# Substitutions in a minibinder against an Erysipelotrichaceae nitroreductase family protein

The binder covered a mostly helical surface on a nitroreductase family protein from Erysipelotrichaceae, where leucine, methionine and tyrosine side chains lay among glutamates, glutamines and histidines. The starting design, a 64-residue minibinder, met this surface with two helices and two strands.

Target sequence: MRVIECIEKRRSTRAYSSRVVEKEKLEQIVRCGVLAPTGRNTQALRFVVLQDDQEKALFLQYCMHVLKLDRSPYHGADAIIFVFADMEIASTPLQDAAAAVENMLLAATELELGSCWIHTASVQYFKTLQGKEHKRMWGLERYECLESCVIGYAAQDPLQKEKQENIVRFI

Starting binder sequence: SSIKRIIEYSERMLELIKEEYKDDPEKIAKESAFSLNIYRKAKALESSGKGLRFSPDGELIIEN

In silico complex, binder last:
């Protein structure tokens, strides 16, 4: 798929099938995230791919409980990719994480997978007592979760959103 | 295994809640209830040799 076509096709998928995403596809996707530019080439980002059914379920149970949610904020996707940063060495950590996530969304689109950017639930959870222990067990105690996305096979095609017009000026 | 990781995490949470609220036994009991339920179920299954899994909705299920 050409890059522009991929950008045009990318949509936020919020309904997923139970089909397992091939590990090779997840490796390609996360590689695209790793290759995103970082401020002053600090390379301060760390990535966690959560796909194992039992680890994912343990995470979801605590996340929903602590954040007082009655449904998963991850839309039932097969895989969750968290983006963490070393805030001591990162120059532009928020921008770095956003660039990494966008690369991964486009890579998922090329691989004919659905994806969705998940910001609020992931950032909030890892600030809690439970979330801090979770990332500590993942070896990321000193890192902060800045972004995440979900990857999976779409259960239905997302609706195309209307774009705001007249937002570009050529000078 | 998954059972051992569930036990490890829930047990650690019980310890951390106790430290966090050490002067408030009512709050410790309230905040611990969720992790205690998970811990007890996982420990019982470990001793029985039965399987434990989470459903797609995140509910803890005992496999007979």
């Amino acid at each position: 798929m050409r890059v522009i076509e991929c950008i045009e096709k990318r949509r936020s998928t919020r309904a997923y099938s139970s089909r397992v995403v091939e590990k090779e596809k997840l490796e390609q996707i996360v590689r695209c995230g790793v290759l995103a530019p970082t401020g002053r080439n600090t390379q301060a980002l760390r990535f966690v791919v959560l796909q194992d059914d039992q680890e994912k379920a343990l995470f979801l149970q605590y996340c929903m409980h602590v954040l007082k949610l009655d449904r998963s904020p991850y839309h039932g996707a097969d895989a969750i990719i968290f983006v963490f940063a070393d805030m001591e060495i990162a120059s532009t950590p928020l921008q770095d994480a956003a660039a990494a996530v966008e690369n991964m969304l486009l890579a998922a689109t090329e691989l004919e997978l659905g994806s969705c950017w998940i910001h609020t639930a992931s950032v909030q959870y890892f600030k809690t007592l439970q979330g801090k222990e979770h990332k500590r067990m993942w070896g990321l105690e000193r890192y902060e979760c800045l972004e995440s996305c979900v990857i999976g096979y779409a259960a239905q095609d997302p609706l195309q959103k209307e774009k705001q017009e007249n937002i570009v000026r050529f000078i | 295994s998954s059972i051992k990781r569930i036990i490890e995490y829930s047990e650690r949470m019980l310890e951390l809640i106790k430290e966090e609220y050490k002067d408030d036994p009512e709050k410790i009991a309230k905040e611990s209830a969720f992790s205690l339920n998970i811990y007890r179920k996982a420990k019982a299954l470990e001793s029985s040799g039965k399987g434990l899994r989470f459903s797609p909705d995140g509910e803890l299920i005992i496999e007979n």

Nothing was measured at the bench: structures and outcomes alike were computed. Each design was made from the best one so far, called the template.

## p.Met13Tyr and p.Arg53Tyr

Binder Met13, in helix 1, lay against target Tyr62, Leu129, Gln130 and Glu133, while binder Arg53, in strand 1, had no lasting contact. With tyrosine at both positions, computed binding went down sharply.

Tyr13 hydrogen-bonded to target Gln130 but left Leu129 and Glu133, and Tyr53 reached target Gln54. Binder Tyr9 also lost its contacts with target Tyr62, Gln130 and Glu133. A rigid ring at position 13 may have displaced this neighbour, although neither substitution was tested alone.

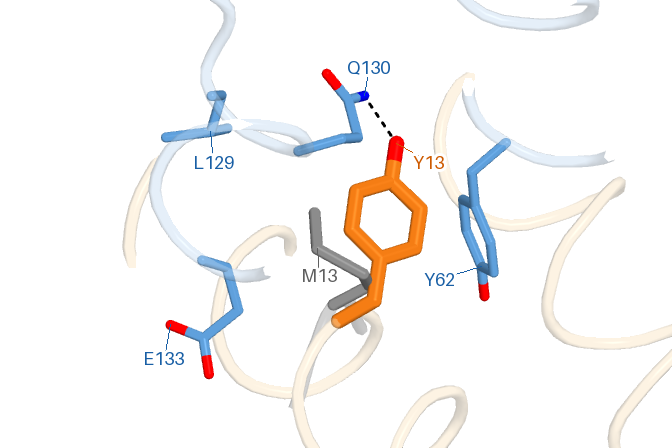
Binder p.Met13Tyr, with the old side chain in gray, the new one in orange, and target Tyr62, Leu129, Gln130 and Glu133 in blue. These views use one predicted model apiece and draw its polar contacts as dashes; the discussion ignores those that don't recur across predictions.

## p.Arg12His and p.Met13Asp

In helix 1, binder Arg12 formed a salt bridge with target Glu133, close to the positive target Arg136. Binder Met13 filled the space among target Tyr62, Leu129, Gln130 and Glu133. Replacing both sent computed binding down.

His12 hydrogen-bonded to target Glu133, and Asp13 to target Gln130, but the salt bridge was gone and position 13 no longer reached target Leu129 or Glu133. The new bonds probably could not repay those losses.

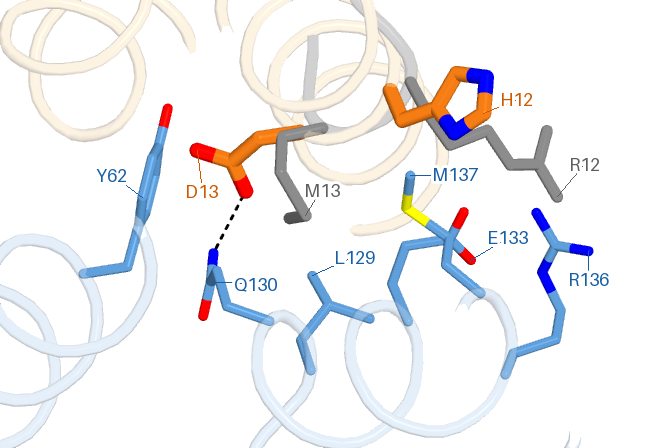
Binder p.Arg12His and p.Met13Asp beside target Tyr62, Leu129, Gln130, Glu133, Arg136 and Met137.

## p.Arg12Val

This design changed only binder Arg12, the charged partner of target Glu133. Computed binding went down. Val12 still touched that glutamate but could not form a salt bridge, and binder Met13 slipped off target Leu129. The charge pair seemed to be worth more than any repulsion from target Arg136.

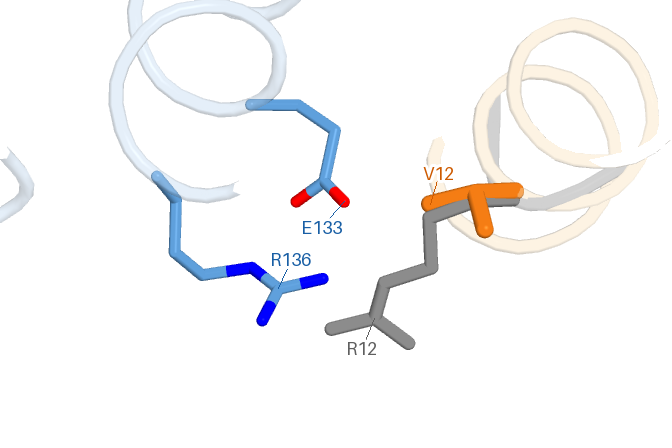
Binder p.Arg12Val with target Glu133 and Arg136.

## p.Tyr9Met and p.Leu16His

Binder Tyr9, in helix 1, nestled among target Leu58, Tyr62, Glu133, His134 and Met137, hydrogen-bonding to target Tyr125, His134 and the Gln130 backbone. Farther along, binder Leu16 rested on target Leu129 and Glu133. The pair of substitutions lowered computed binding.

Met9 kept only target Leu58, His134 and Met137 and made no hydrogen bonds. His16 retained the leucine's partners and added a hydrogen bond to target Glu133. Losing the tyrosine's ring and hydroxyl was a plausible cause, though the histidine could have contributed.

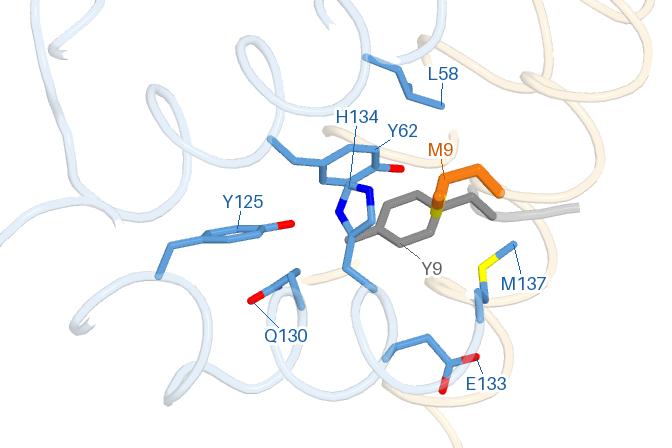
Binder p.Tyr9Met among target Leu58, Tyr62, Tyr125, Gln130, Glu133, His134 and Met137.

## p.Leu52Met

Binder Leu52, in strand 1, only grazed target Gln54. With methionine there, computed binding held about level, and the template was kept. Met52 hydrogen-bonded to that glutamine through its backbone, so the new side chain apparently added little of its own.

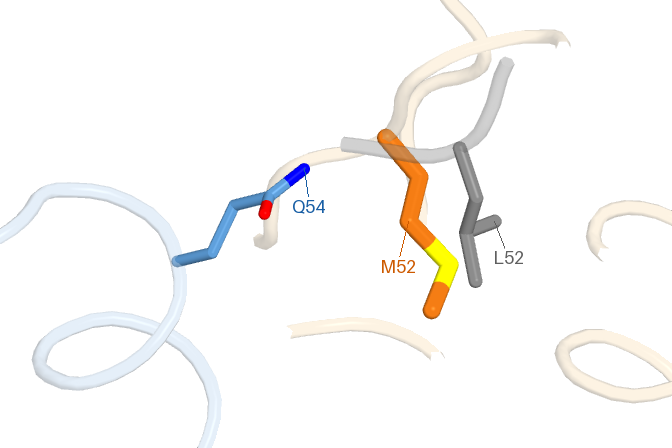
Binder p.Leu52Met next to target Gln54.

## p.Ser55Leu

Binder Ser55, also in strand 1, had no regular partner on the target. Computed binding was essentially unchanged by leucine, which was not adopted. Leu55 found no partner either, which likely explained why the extra hydrophobic bulk made no difference.

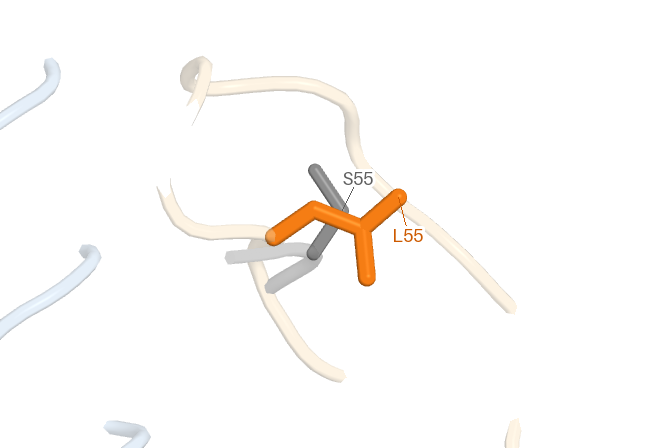
Binder p.Ser55Leu, with no target residue near enough to draw.

## p.Tyr9Ser

Serine replaced binder Tyr9, whose ring lay among target Leu58, Tyr62, His134 and Met137 and whose hydrogen bonds reached target Tyr125, Gln130 and His134. Computed binding fell steeply. The binder could not be placed reliably, so no new contacts could be read. Serine has a hydroxyl but is presumably too short to fill this pocket, which methionine had at least partly occupied.

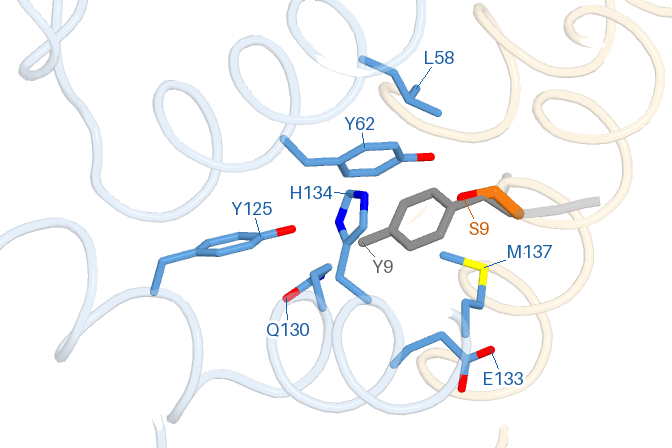
Binder p.Tyr9Ser with target Leu58, Tyr62, Tyr125, Gln130, Glu133, His134 and Met137.

## p.Leu60Val

Binder Leu60, in strand 2, brushed target Gln61. Shortening it to valine left computed binding about where it was, and the template stood. Val60 made no consistent contact, suggesting that the leucine's light touch had contributed little.

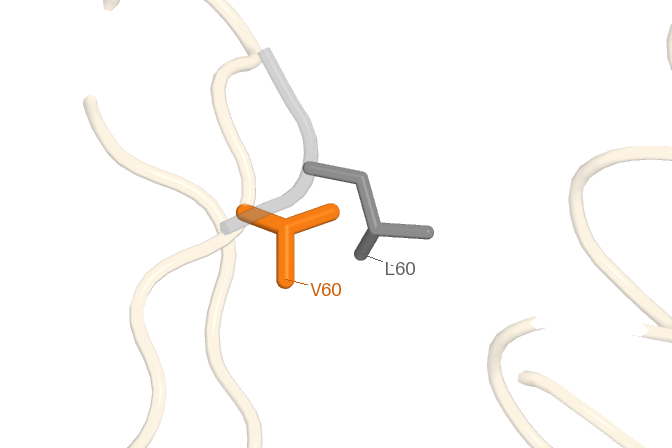
Binder p.Leu60Val, with no target residue within drawing range.

## p.Ser35Ala

Binder Ser35, in helix 2, hydrogen-bonded to target Tyr62. Computed binding went up with alanine, and this design became the template.

Ala35 only skimmed the tyrosine, but contacts appeared at the start of helix 1: binder Ser2 hydrogen-bonded to target Glu55, and the backbone of binder Ile3 to target Gln54. Alanine favors helices and may have steadied helix 2, or removing the hydroxyl may have let the binder settle differently.

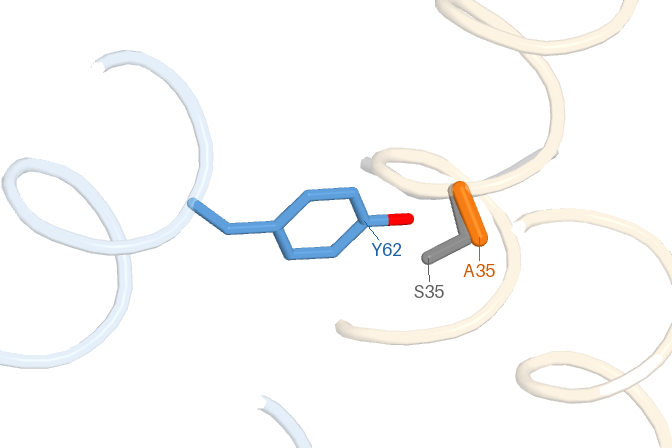
Binder p.Ser35Ala beside target Tyr62.

## p.Leu60Val with Ala35 present

In the new template, binder Leu60 lightly touched target Ala57 and Gln61. Valine again made no appreciable difference to computed binding and was set aside. Val60 lost both contacts, and binder Ser2 lost its hydrogen bond to target Glu55, so none of these seemed decisive.

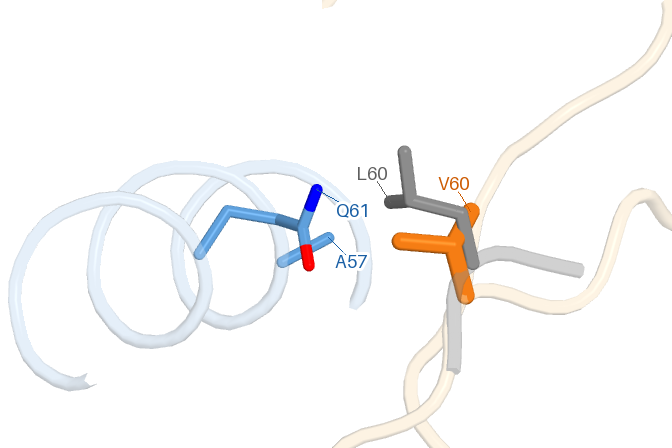
Binder p.Leu60Val near target Ala57 and Gln61.

## p.Ser2Asn and p.Glu31Leu

Binder Ser2, in helix 1, touched target Gln54 and hydrogen-bonded to target Asp52 and Glu55. Binder Glu31, in helix 2, hydrogen-bonded to target His65. When both were substituted, computed binding dropped a long way.

No trustworthy arrangement of the complex emerged. A leucine side chain cannot hydrogen-bond to histidine, and asparagine might have crowded the start of the helix, but their effects could not be separated.

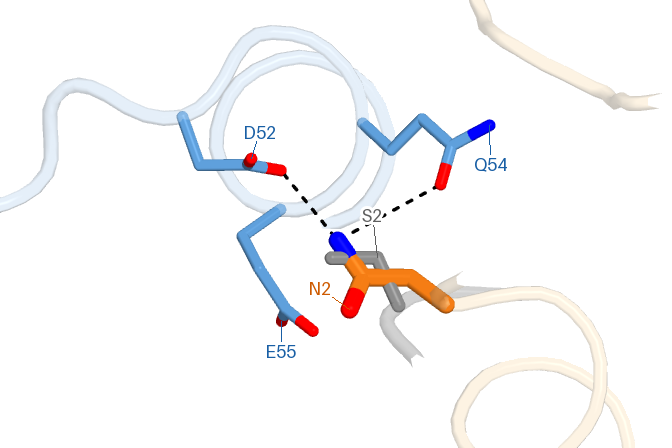
Binder p.Ser2Asn with target Asp52, Gln54 and Glu55.

## p.Ser2Thr and p.Leu16Tyr

This design altered binder Ser2, bonded to target Asp52 and Glu55, and binder Leu16, which leaned on target Leu129 and Glu133. The result was a large fall in computed binding.

Tyr16 kept the leucine's partners. Thr2 touched only target Gln54 and lost the serine's hydrogen bonds, while binder Ile3 and Ile6 came away from that glutamine. This hinted that branched threonine unseated the start of helix 1, without ruling out harm from the tyrosine.

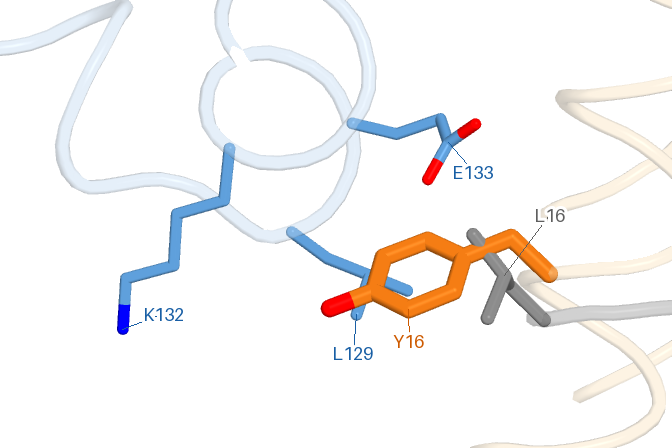
Binder p.Leu16Tyr alongside target Leu129, Lys132 and Glu133.

## p.Ser10Asn and p.Phe54Val

Binder Ser10, in helix 1, had no stable contact, whereas binder Phe54, in strand 1, lay across target Ala57, Leu60, Gln61 and Met64. Together the substitutions raised computed binding, and both joined Ala35 in the template.

Asn10 met target Tyr62 and hydrogen-bonded to it, as binder Ser35 once had. The smaller Val54 kept target Ala57 and Leu60. The gain could have come from the new bond, from valine's preference for strands, or from both.

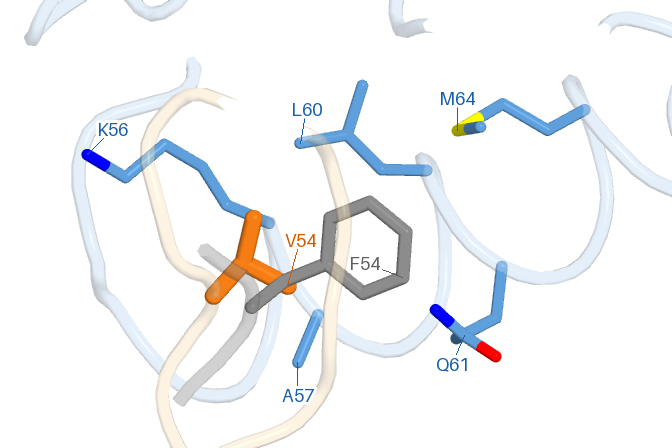
Binder p.Phe54Val facing target Lys56, Ala57, Leu60, Gln61 and Met64.

## p.Leu60Trp

Binder Leu60 now sat against target Ala57 and Gln61. With tryptophan in its place, computed binding went up greatly, and the design became the template.

Trp60 kept both contacts and hydrogen-bonded to the backbone of target Ala57. Binder Leu52 closed onto target Gln54 and Ala57, and binder Asp57 hydrogen-bonded to the backbone of target Ser72. The indole, a broad ring with an NH donor, probably suited the space over the small alanine and helped seat the strands.

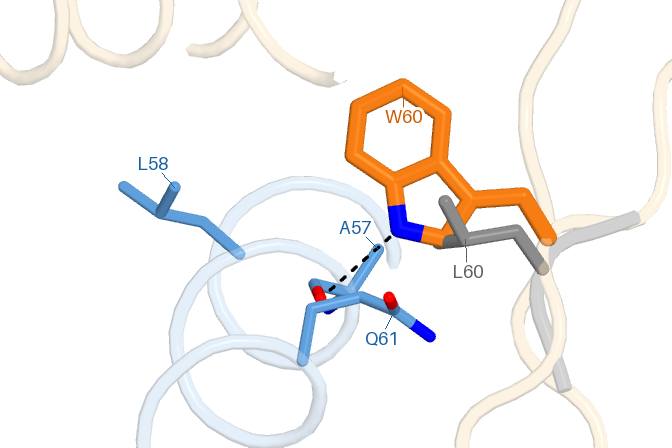
Binder p.Leu60Trp with target Ala57, Leu58 and Gln61.

## p.Glu8Asp

Binder Glu8, in helix 1, touched target Met137. Computed binding scarcely moved with aspartate, so the template kept glutamate. Asp8, shorter by a methylene, no longer held the methionine, a contact that appeared dispensable.

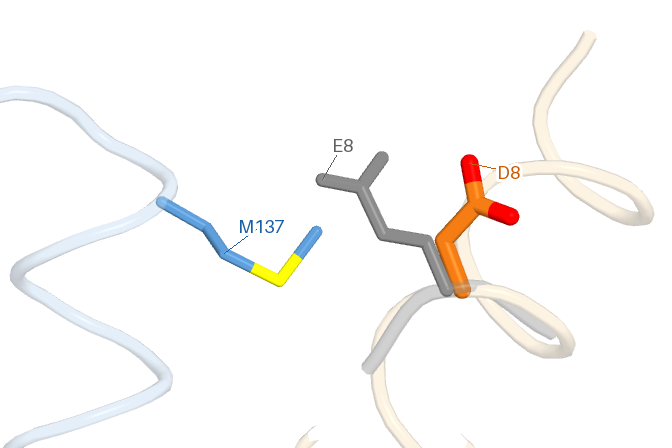
Binder p.Glu8Asp near target Met137.

## p.Trp60Lys

Lysine replaced binder Trp60, which covered target Ala57 and Gln61 and hydrogen-bonded to the alanine's backbone. Computed binding went down, and tryptophan stayed.

Lys60 only grazed target Gln61. Binder Glu59 gained contact with target Met64, but binder Leu52 lost target Ala57 and binder Asp57 lost its bond to target Ser72. A flexible, charged chain apparently could not hold the strands as the ring had.

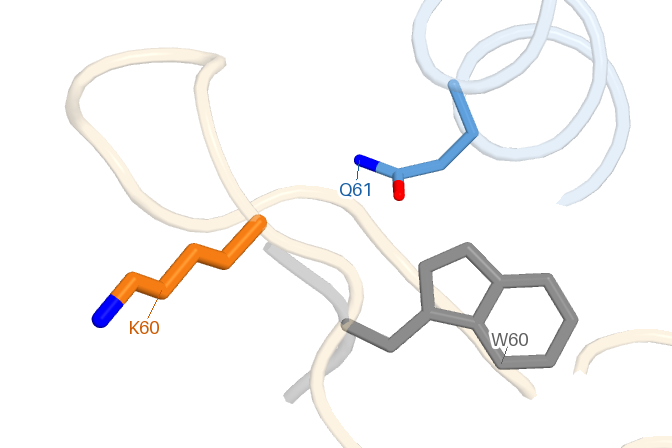
Binder p.Trp60Lys beside target Gln61, with the old binder laid onto the new pose.

## The design with p.Ser10Asn, p.Ser35Ala, p.Phe54Val and p.Leu60Trp

The best design carried these four substitutions. Its computed binding was far above that of the starting design, and its interface was predicted with confidence.

Final binder sequence: SSIKRIIEYNERMLELIKEEYKDDPEKIAKESAFALNIYRKAKALESSGKGLRVSPDGEWIIEN

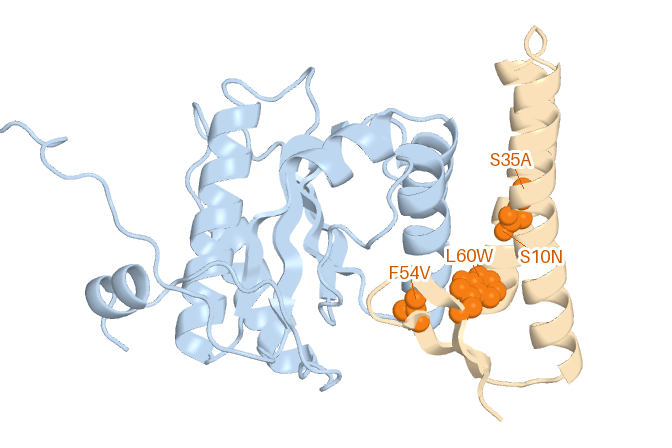
The whole final complex, with the target in pale blue, the binder in pale orange and side chains that differ from the start as orange spheres.

## What the predictions favored against this target

On binder helix 1, the predictions favored tyrosine at position 9, filling the pocket around target Leu58, Tyr62 and His134, and arginine at 12, paired with target Glu133. Small, polar Ser2, hydrophobic Met13 and Leu16, and Glu31 in helix 2 also seemed worth keeping, although each was changed only alongside another residue.

Near target Tyr62, they favored alanine at binder position 35 and a hydrogen-bonding asparagine at 10, the latter tested only with a compact valine at 54. Over target Ala57 and Gln61, they strongly favored tryptophan at binder position 60, a large aromatic able to bond to the target's backbone.

The substitutions tried at binder positions 8, 52 and 55 mattered little. The changes to avoid in the binder were shrinking Tyr9, breaking the Arg12 salt bridge and trading Trp60 for a flexible, charged chain. New hydrogen bonds did not rescue computed binding in designs that gave up close packing along helix 1.